Review of a nanobody against a carboxymuconolactone decarboxylase family protein

An arginine on a helix was the most distinctive residue of this site on the target, a carboxymuconolactone decarboxylase family protein from Nonomuraea africana. The starting nanobody surrounded it with residues from its framework and its CDR2 and CDR3 binding loops. All structures and outcomes described here were predicted by computer, not measured in a laboratory.

Target sequence: MFGGRPPVEQIALLVAQENGCTYCVSAHTLRGSRMGLTAEELLRTRAAQDDDVHVGAVLALTQAIVRTAGRVDSAALATARAAGVTDEEVAEIVAHIALNTLSNYFSHVAEPDLDFPEVSA

Starting nanobody: QVQLVETGGGLVQAGGSLRLSCAASGNITHFDDMGWYRQAPGKQRELVAAITEGGRANYADSVQGRFTISRDNAKNAVYLQMNSLTPEDTAVYFCNALWWYYGIHPVLREYWGQGTQVTVSS

This is the structural model for those sequences.
Amino acid sequence: MFGGRPPVEQIALLVAQENGCTYCVSAHTLRGSRMGLTAEELLRTRAAQDDDVHVGAVLALTQAIVRTAGRVDSAALATARAAGVTDEEVAEIVAHIALNTLSNYFSHVAEPDLDFPEVSA
Amino acid sequence: QVQLVETGGGLVQAGGSLRLSCAASGNITHFDDMGWYRQAPGKQRELVAAITEGGRANYADSVQGRFTISRDNAKNAVYLQMNSLTPEDTAVYFCNALWWYYGIHPVLREYWGQGTQVTVSS
């Protein structure tokens, strides 16, 4: 579906931002830069934005789902679909939110040492 | 303890080529992502090229088309073929690798080499 490309990493970064996990934001910022995302693109991702209309819609829907615990407004869902977000992509977004929230919560509980550049959530 | 060791740096004339190699010193562990950074005097360290475990590469704009990154996963080694070198490529080049583990608390580790000097004379 997303193929493990920038949208997957961008979803991971955004979920970490929304869950306030500094370790996870730092890790996903480093990984995203290694995949070719610029500092500006990473910053926009943390604000649920991207200049690509489809990626921007994926991120906006991701943020809406996280903030409402899945109780998204029908208007938000309609907006995402108008930008080309498919039902399969919606399912993938939900799956990635769940996966990354699991990681974020484990990181909060474990309080791992940060031995790469810090980016505060 | 794992350390990354770079070889292949040196002095070369503009238009020339160099190949950098980096391999893990010590025992074991795959790396999920490997890459090369460089730092010229008075400048910030910048990512030059990176390659995922699956072989997807990405490059800084300034080296696109001239440099090629590759890796040998069995050896935990990464290589940088540098062609059409210019004096602006003069820098210390650092090998870098990322490892991550998913378990009860996910972990990311970053490893650095000591750096190798590349000097391109005009």

Numbering is sequential along each chain, with no antibody scheme, making that arginine target R34. All mutations were in the binder, and target residues are marked as such.

Round 1 made Y102→Q in CDR3, where the tyrosine had no lasting contact with the target. The design came out ahead in the prediction, and the mutation was kept. The glutamine hydrogen-bonded to target S103, which probably outweighed the loss of framework Y37's contact with target R34.

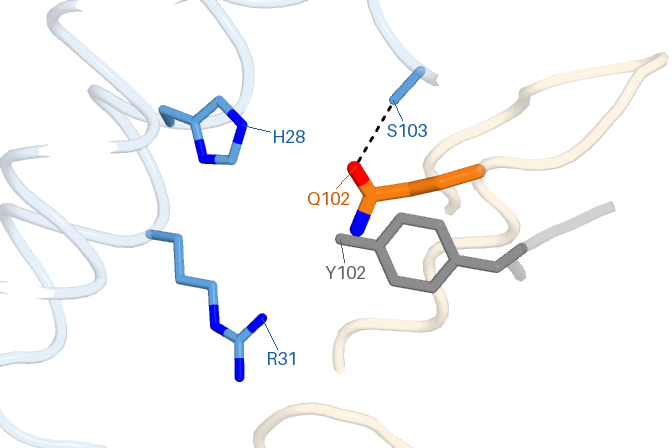
Y102→Q, with the old side chain in gray, the new one in orange, and target H28, R31 and S103 in blue. These views use one predicted model apiece and draw its polar contacts as dashes; the text goes by what most predictions agree on, which may be fewer bonds.

Round 2 paired G103→Y and I104→L in CDR3. The glycine had no steady partner, while the isoleucine lay against target F106. The pair came out about level with the best design so far and was not kept. Both new side chains touched target F106, suggesting that extra packing there added little.

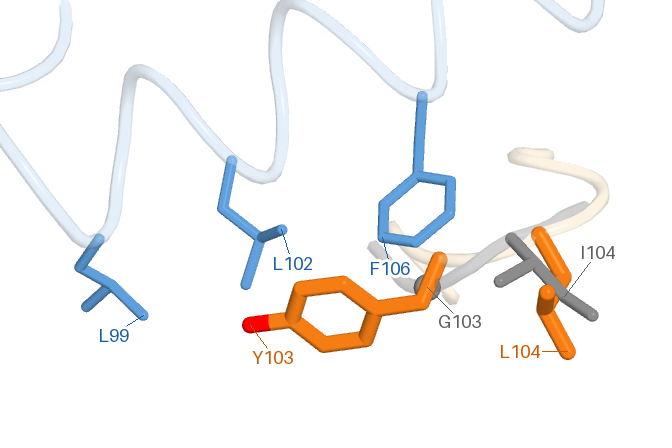
G103→Y and I104→L with target L99, L102 and F106.

Round 3 combined W100→F and Q102→L in CDR3. The tryptophan had rested against target A27, H28 and R31, and the glutamine had bonded to target S103. The prediction put this design far behind, with no reliable bound arrangement. Leucine cannot make glutamine's side-chain hydrogen bond, but this round alone could not assign blame.

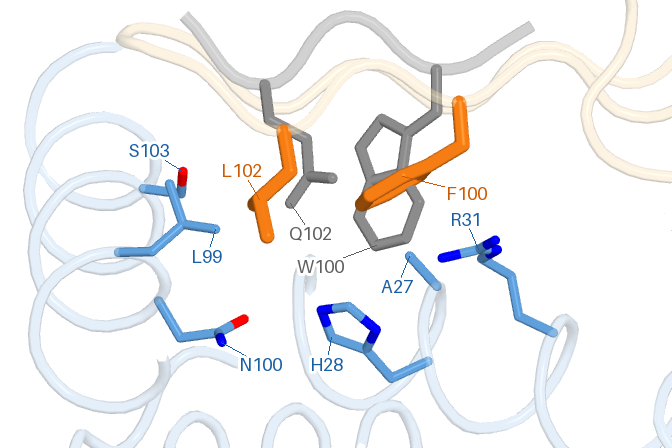
W100→F and Q102→L with target A27, H28, R31 and S103.

Round 4 tried G35→K in CDR1 and A50→Y in CDR2. The glycine had grazed target R34, and the alanine had sat against it. This variant fell far behind in the prediction and could not be placed confidently on the target. The larger side chains may have crowded the arginine, with lysine adding a repelling charge.

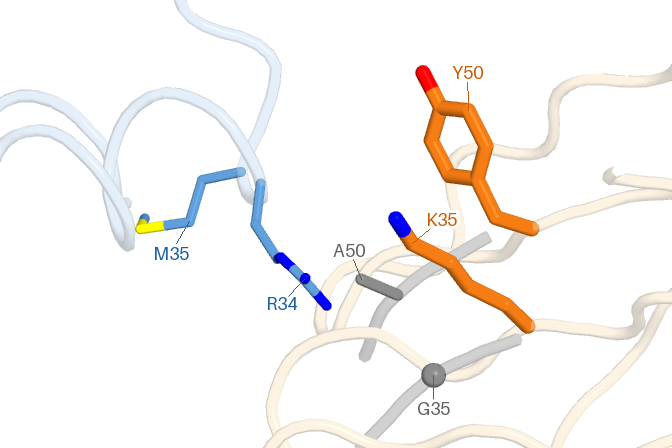
G35→K and A50→Y with target R34 and M35.

Round 5 made A50→Q and I104→F, at positions touching target R34 and F106 respectively. It came out behind in the prediction. The glutamine bonded to the backbone of target R34, the phenylalanine stayed on target F106, and salt bridges appeared elsewhere. However, binder N58 and L108 lost their hydrogen bonds to target R34 and Y23, so the added bulk may have shifted the fit unfavorably.

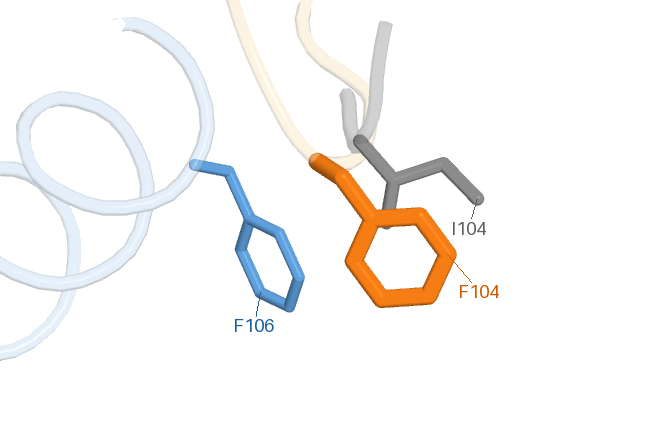
I104→F with target F106, the old binder superimposed on the new pose.

Round 6 introduced M34→F in CDR1 and P106→E in CDR3. The methionine had only brushed target R34, as the proline had target Y23 and S107. The pair came out far ahead in the prediction, and both were carried forward. Binder F34 bonded to target R34 through its own backbone, while the glutamate met target H28 with packing and a hydrogen bond. Either new bond could have contributed to the gain.

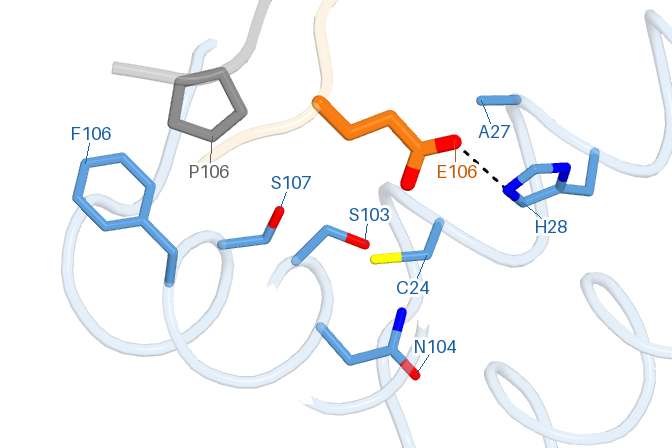
P106→E with target C24, H28, S103, N104 and S107.

Round 7 tested F34→S with N96→G in CDR3, replacing residues that both hydrogen-bonded to target R34. The result landed far behind in the prediction. Neither replacement held a steady contact, and binder A50 and N58 also let go of the arginine, suggesting that its whole pocket had been disturbed.

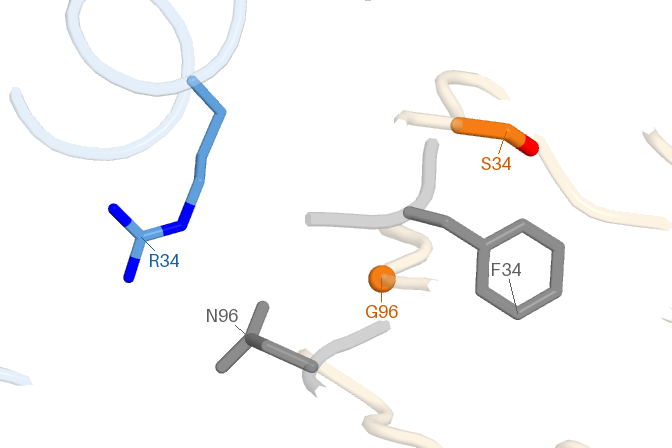
F34→S and N96→G with target R34.

Round 8 restored starting residues through Q102→Y and E106→P. By then the glutamine bonded to target N100 and S103, and the glutamate to target H28. In the prediction, the reversal came out far behind. The tyrosine found no stable partner and the proline simply leaned on target S103, so the missing hydrogen bonds were the likely cause.

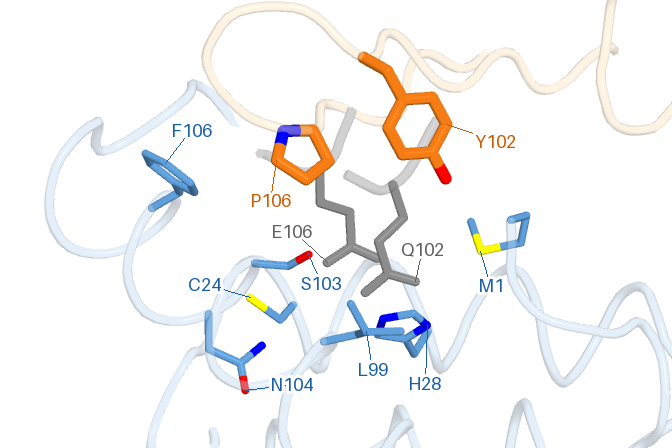
Q102→Y and E106→P with target H28, L99, S103 and N104.

Round 9 made G103→K and L108→P in CDR3. The glycine had lightly touched target L99, L102 and S103. The leucine had nestled against target A27, L30, R31 and F116, its backbone bonded to target Y23. This design finished far behind in the prediction, without a dependable pose. Proline lacks a backbone amide hydrogen and leucine's reach, which may have undone that anchor, though the lysine could also have interfered.

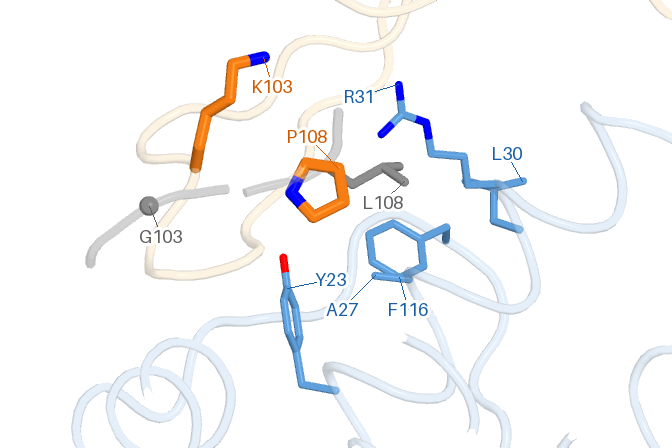
G103→K and L108→P with target Y23, A27, L30, R31 and F116.

Round 10 applied A50→E and N96→E, where the alanine had touched target R34 and the asparagine had bonded to it. The prediction left the pair far behind and gave no convincing complex. Although glutamate complements arginine's charge, these side chains were perhaps too long for the pocket, or repelled each other.

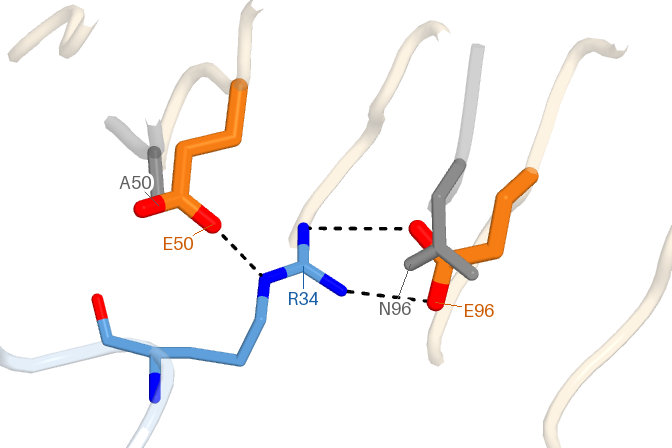
A50→E and N96→E with target R34.

Round 11 tried W100→F alone, with the tryptophan then lying against target R31. It came out ahead in the prediction and became the best design so far. The phenylalanine contacted target H28 and R31, and binder D32 formed a salt bridge with target R31. Binder E106 traded its packing against target H28 for contact with target C24 and a hydrogen bond to target S103. The smaller ring probably let its neighbors settle. This pointed to Q102→L as the problem in round 3, although the surrounding design had since changed.

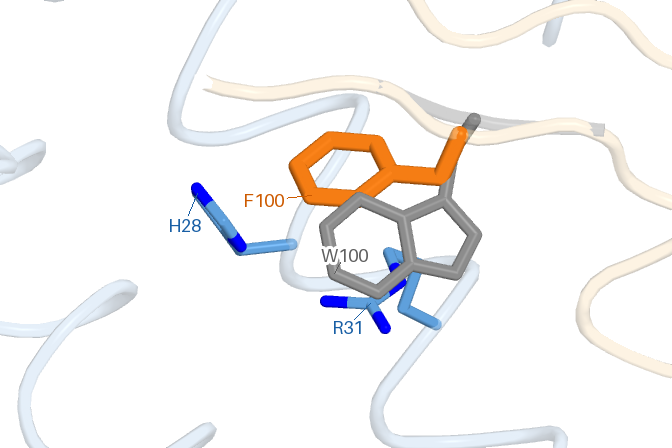
W100→F with target H28 and R31.

Round 12 combined D33→S in CDR1 with H105→Y in CDR3. The aspartate had formed a salt bridge with target R34, and the histidine had touched target F106. The prediction placed the pair ahead, and both were retained. The serine hydrogen-bonded to target R34 and the tyrosine remained against target F106, while target R31 gained packing from binder D32 and lost it from binder L108. That aspartate's salt bridge was apparently dispensable, but the contacts did not reveal which mutation helped.

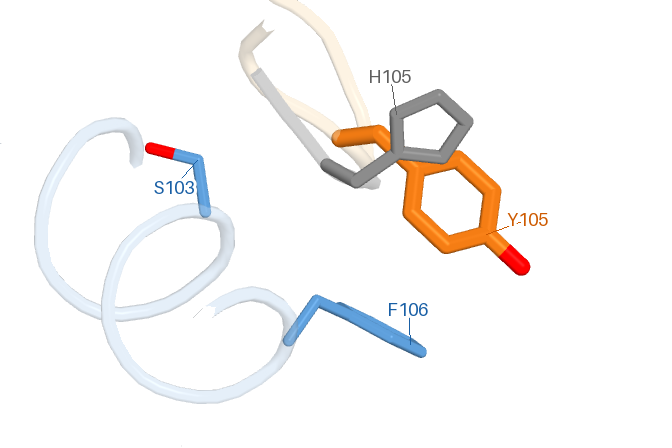
H105→Y with target S103 and F106.

Round 13 made F34→G along with N58→H in CDR2. The phenylalanine now only skimmed target R34, while the asparagine bonded to that arginine's backbone and touched target G36. The variant came out behind in the prediction. The glycine made no steady contact, and the histidine spread over target R34, M35 and G36 without the asparagine's bond. Binder R56 gained a hydrogen bond, but S33 and E106 lost theirs to target R34 and N104, probably a poor trade.

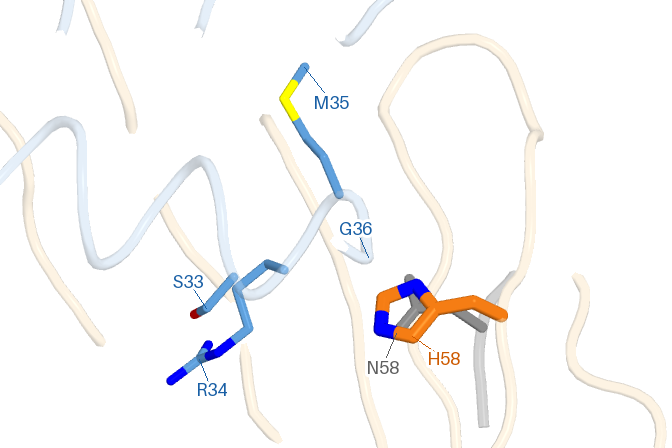
N58→H with target S33, R34, M35 and G36.

Round 14 tested V107→P in CDR3, where the valine had made glancing contact with target Y23. It trailed the best design so far in the prediction. The proline packed against target Y23, but neighboring binder E106 lost contact with target C24 and its bond to target N104. A stiffer loop may have displaced the glutamate.

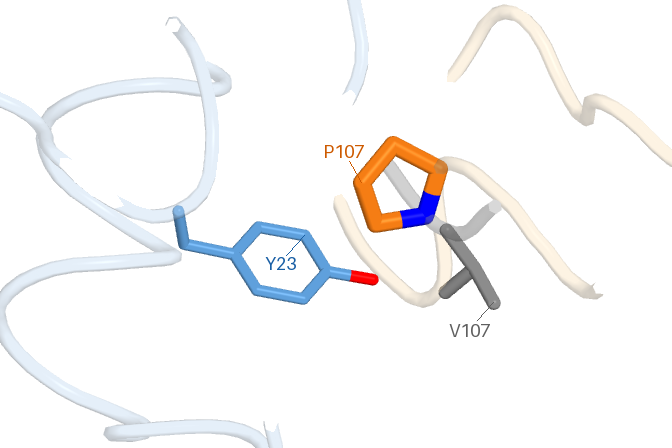
V107→P with target Y23.

Round 15 paired A50→V and N58→S. The alanine had sat against target R34, and the asparagine had engaged that residue's backbone and target G36. These came out behind in the prediction. The valine still touched the arginine, but the serine scarcely reached target G36, and binder S33 lost its bond to target R34. Serine was probably too short at position 58, and valine may have nudged the arginine.

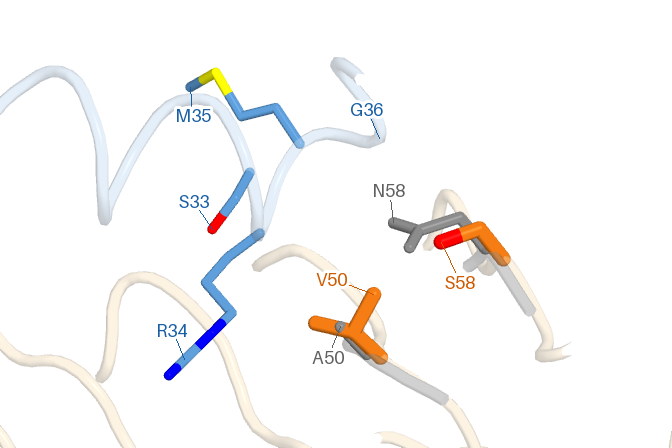
A50→V and N58→S with target S33, R34, M35 and G36.

The best design overall came from round 12 and carried D33→S, M34→F, W100→F, Y102→Q, H105→Y and P106→E. It came out far ahead of the start in the prediction, with a confidently modelled interface.

Final nanobody: QVQLVETGGGLVQAGGSLRLSCAASGNITHFDSFGWYRQAPGKQRELVAAITEGGRANYADSVQGRFTISRDNAKNAVYLQMNSLTPEDTAVYFCNALWFYQGIYEVLREYWGQGTQVTVSS

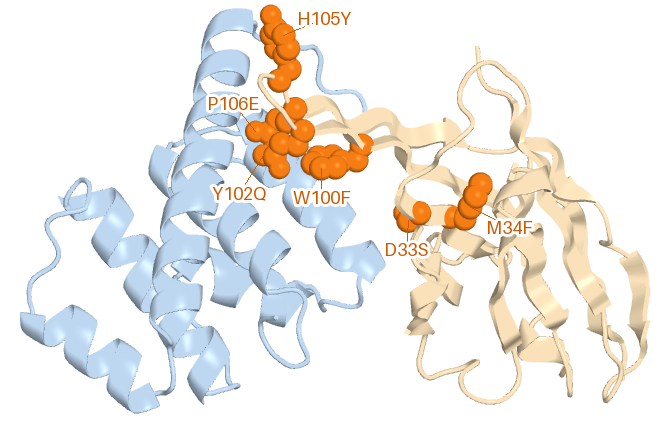
The final complex, with the target in pale blue, the binder in pale orange, and side chains that differ from the start as orange spheres.

The predictions favored a snug, largely polar pocket around target R34, with hydrogen bonds from binder S33, N58 and N96, packing from L98 and a small A50, and F34 alongside. In CDR3 they favored polar side chains with reach: glutamine at 102 for target N100 and S103, and glutamate at 106 for target H28, S103 and N104. Around these, the preferred design placed binder F100 and acidic D32 against target R31, binder I104 and Y105 against target F106, and binder L108 on the hydrophobic patch of target A27, L30 and F116. The predictions argued against enlarging binder positions 35 and 50, shrinking 34, replacing the asparagines at 58 and 96, or putting proline at 106 through 108, although most of those warnings rested on paired mutations.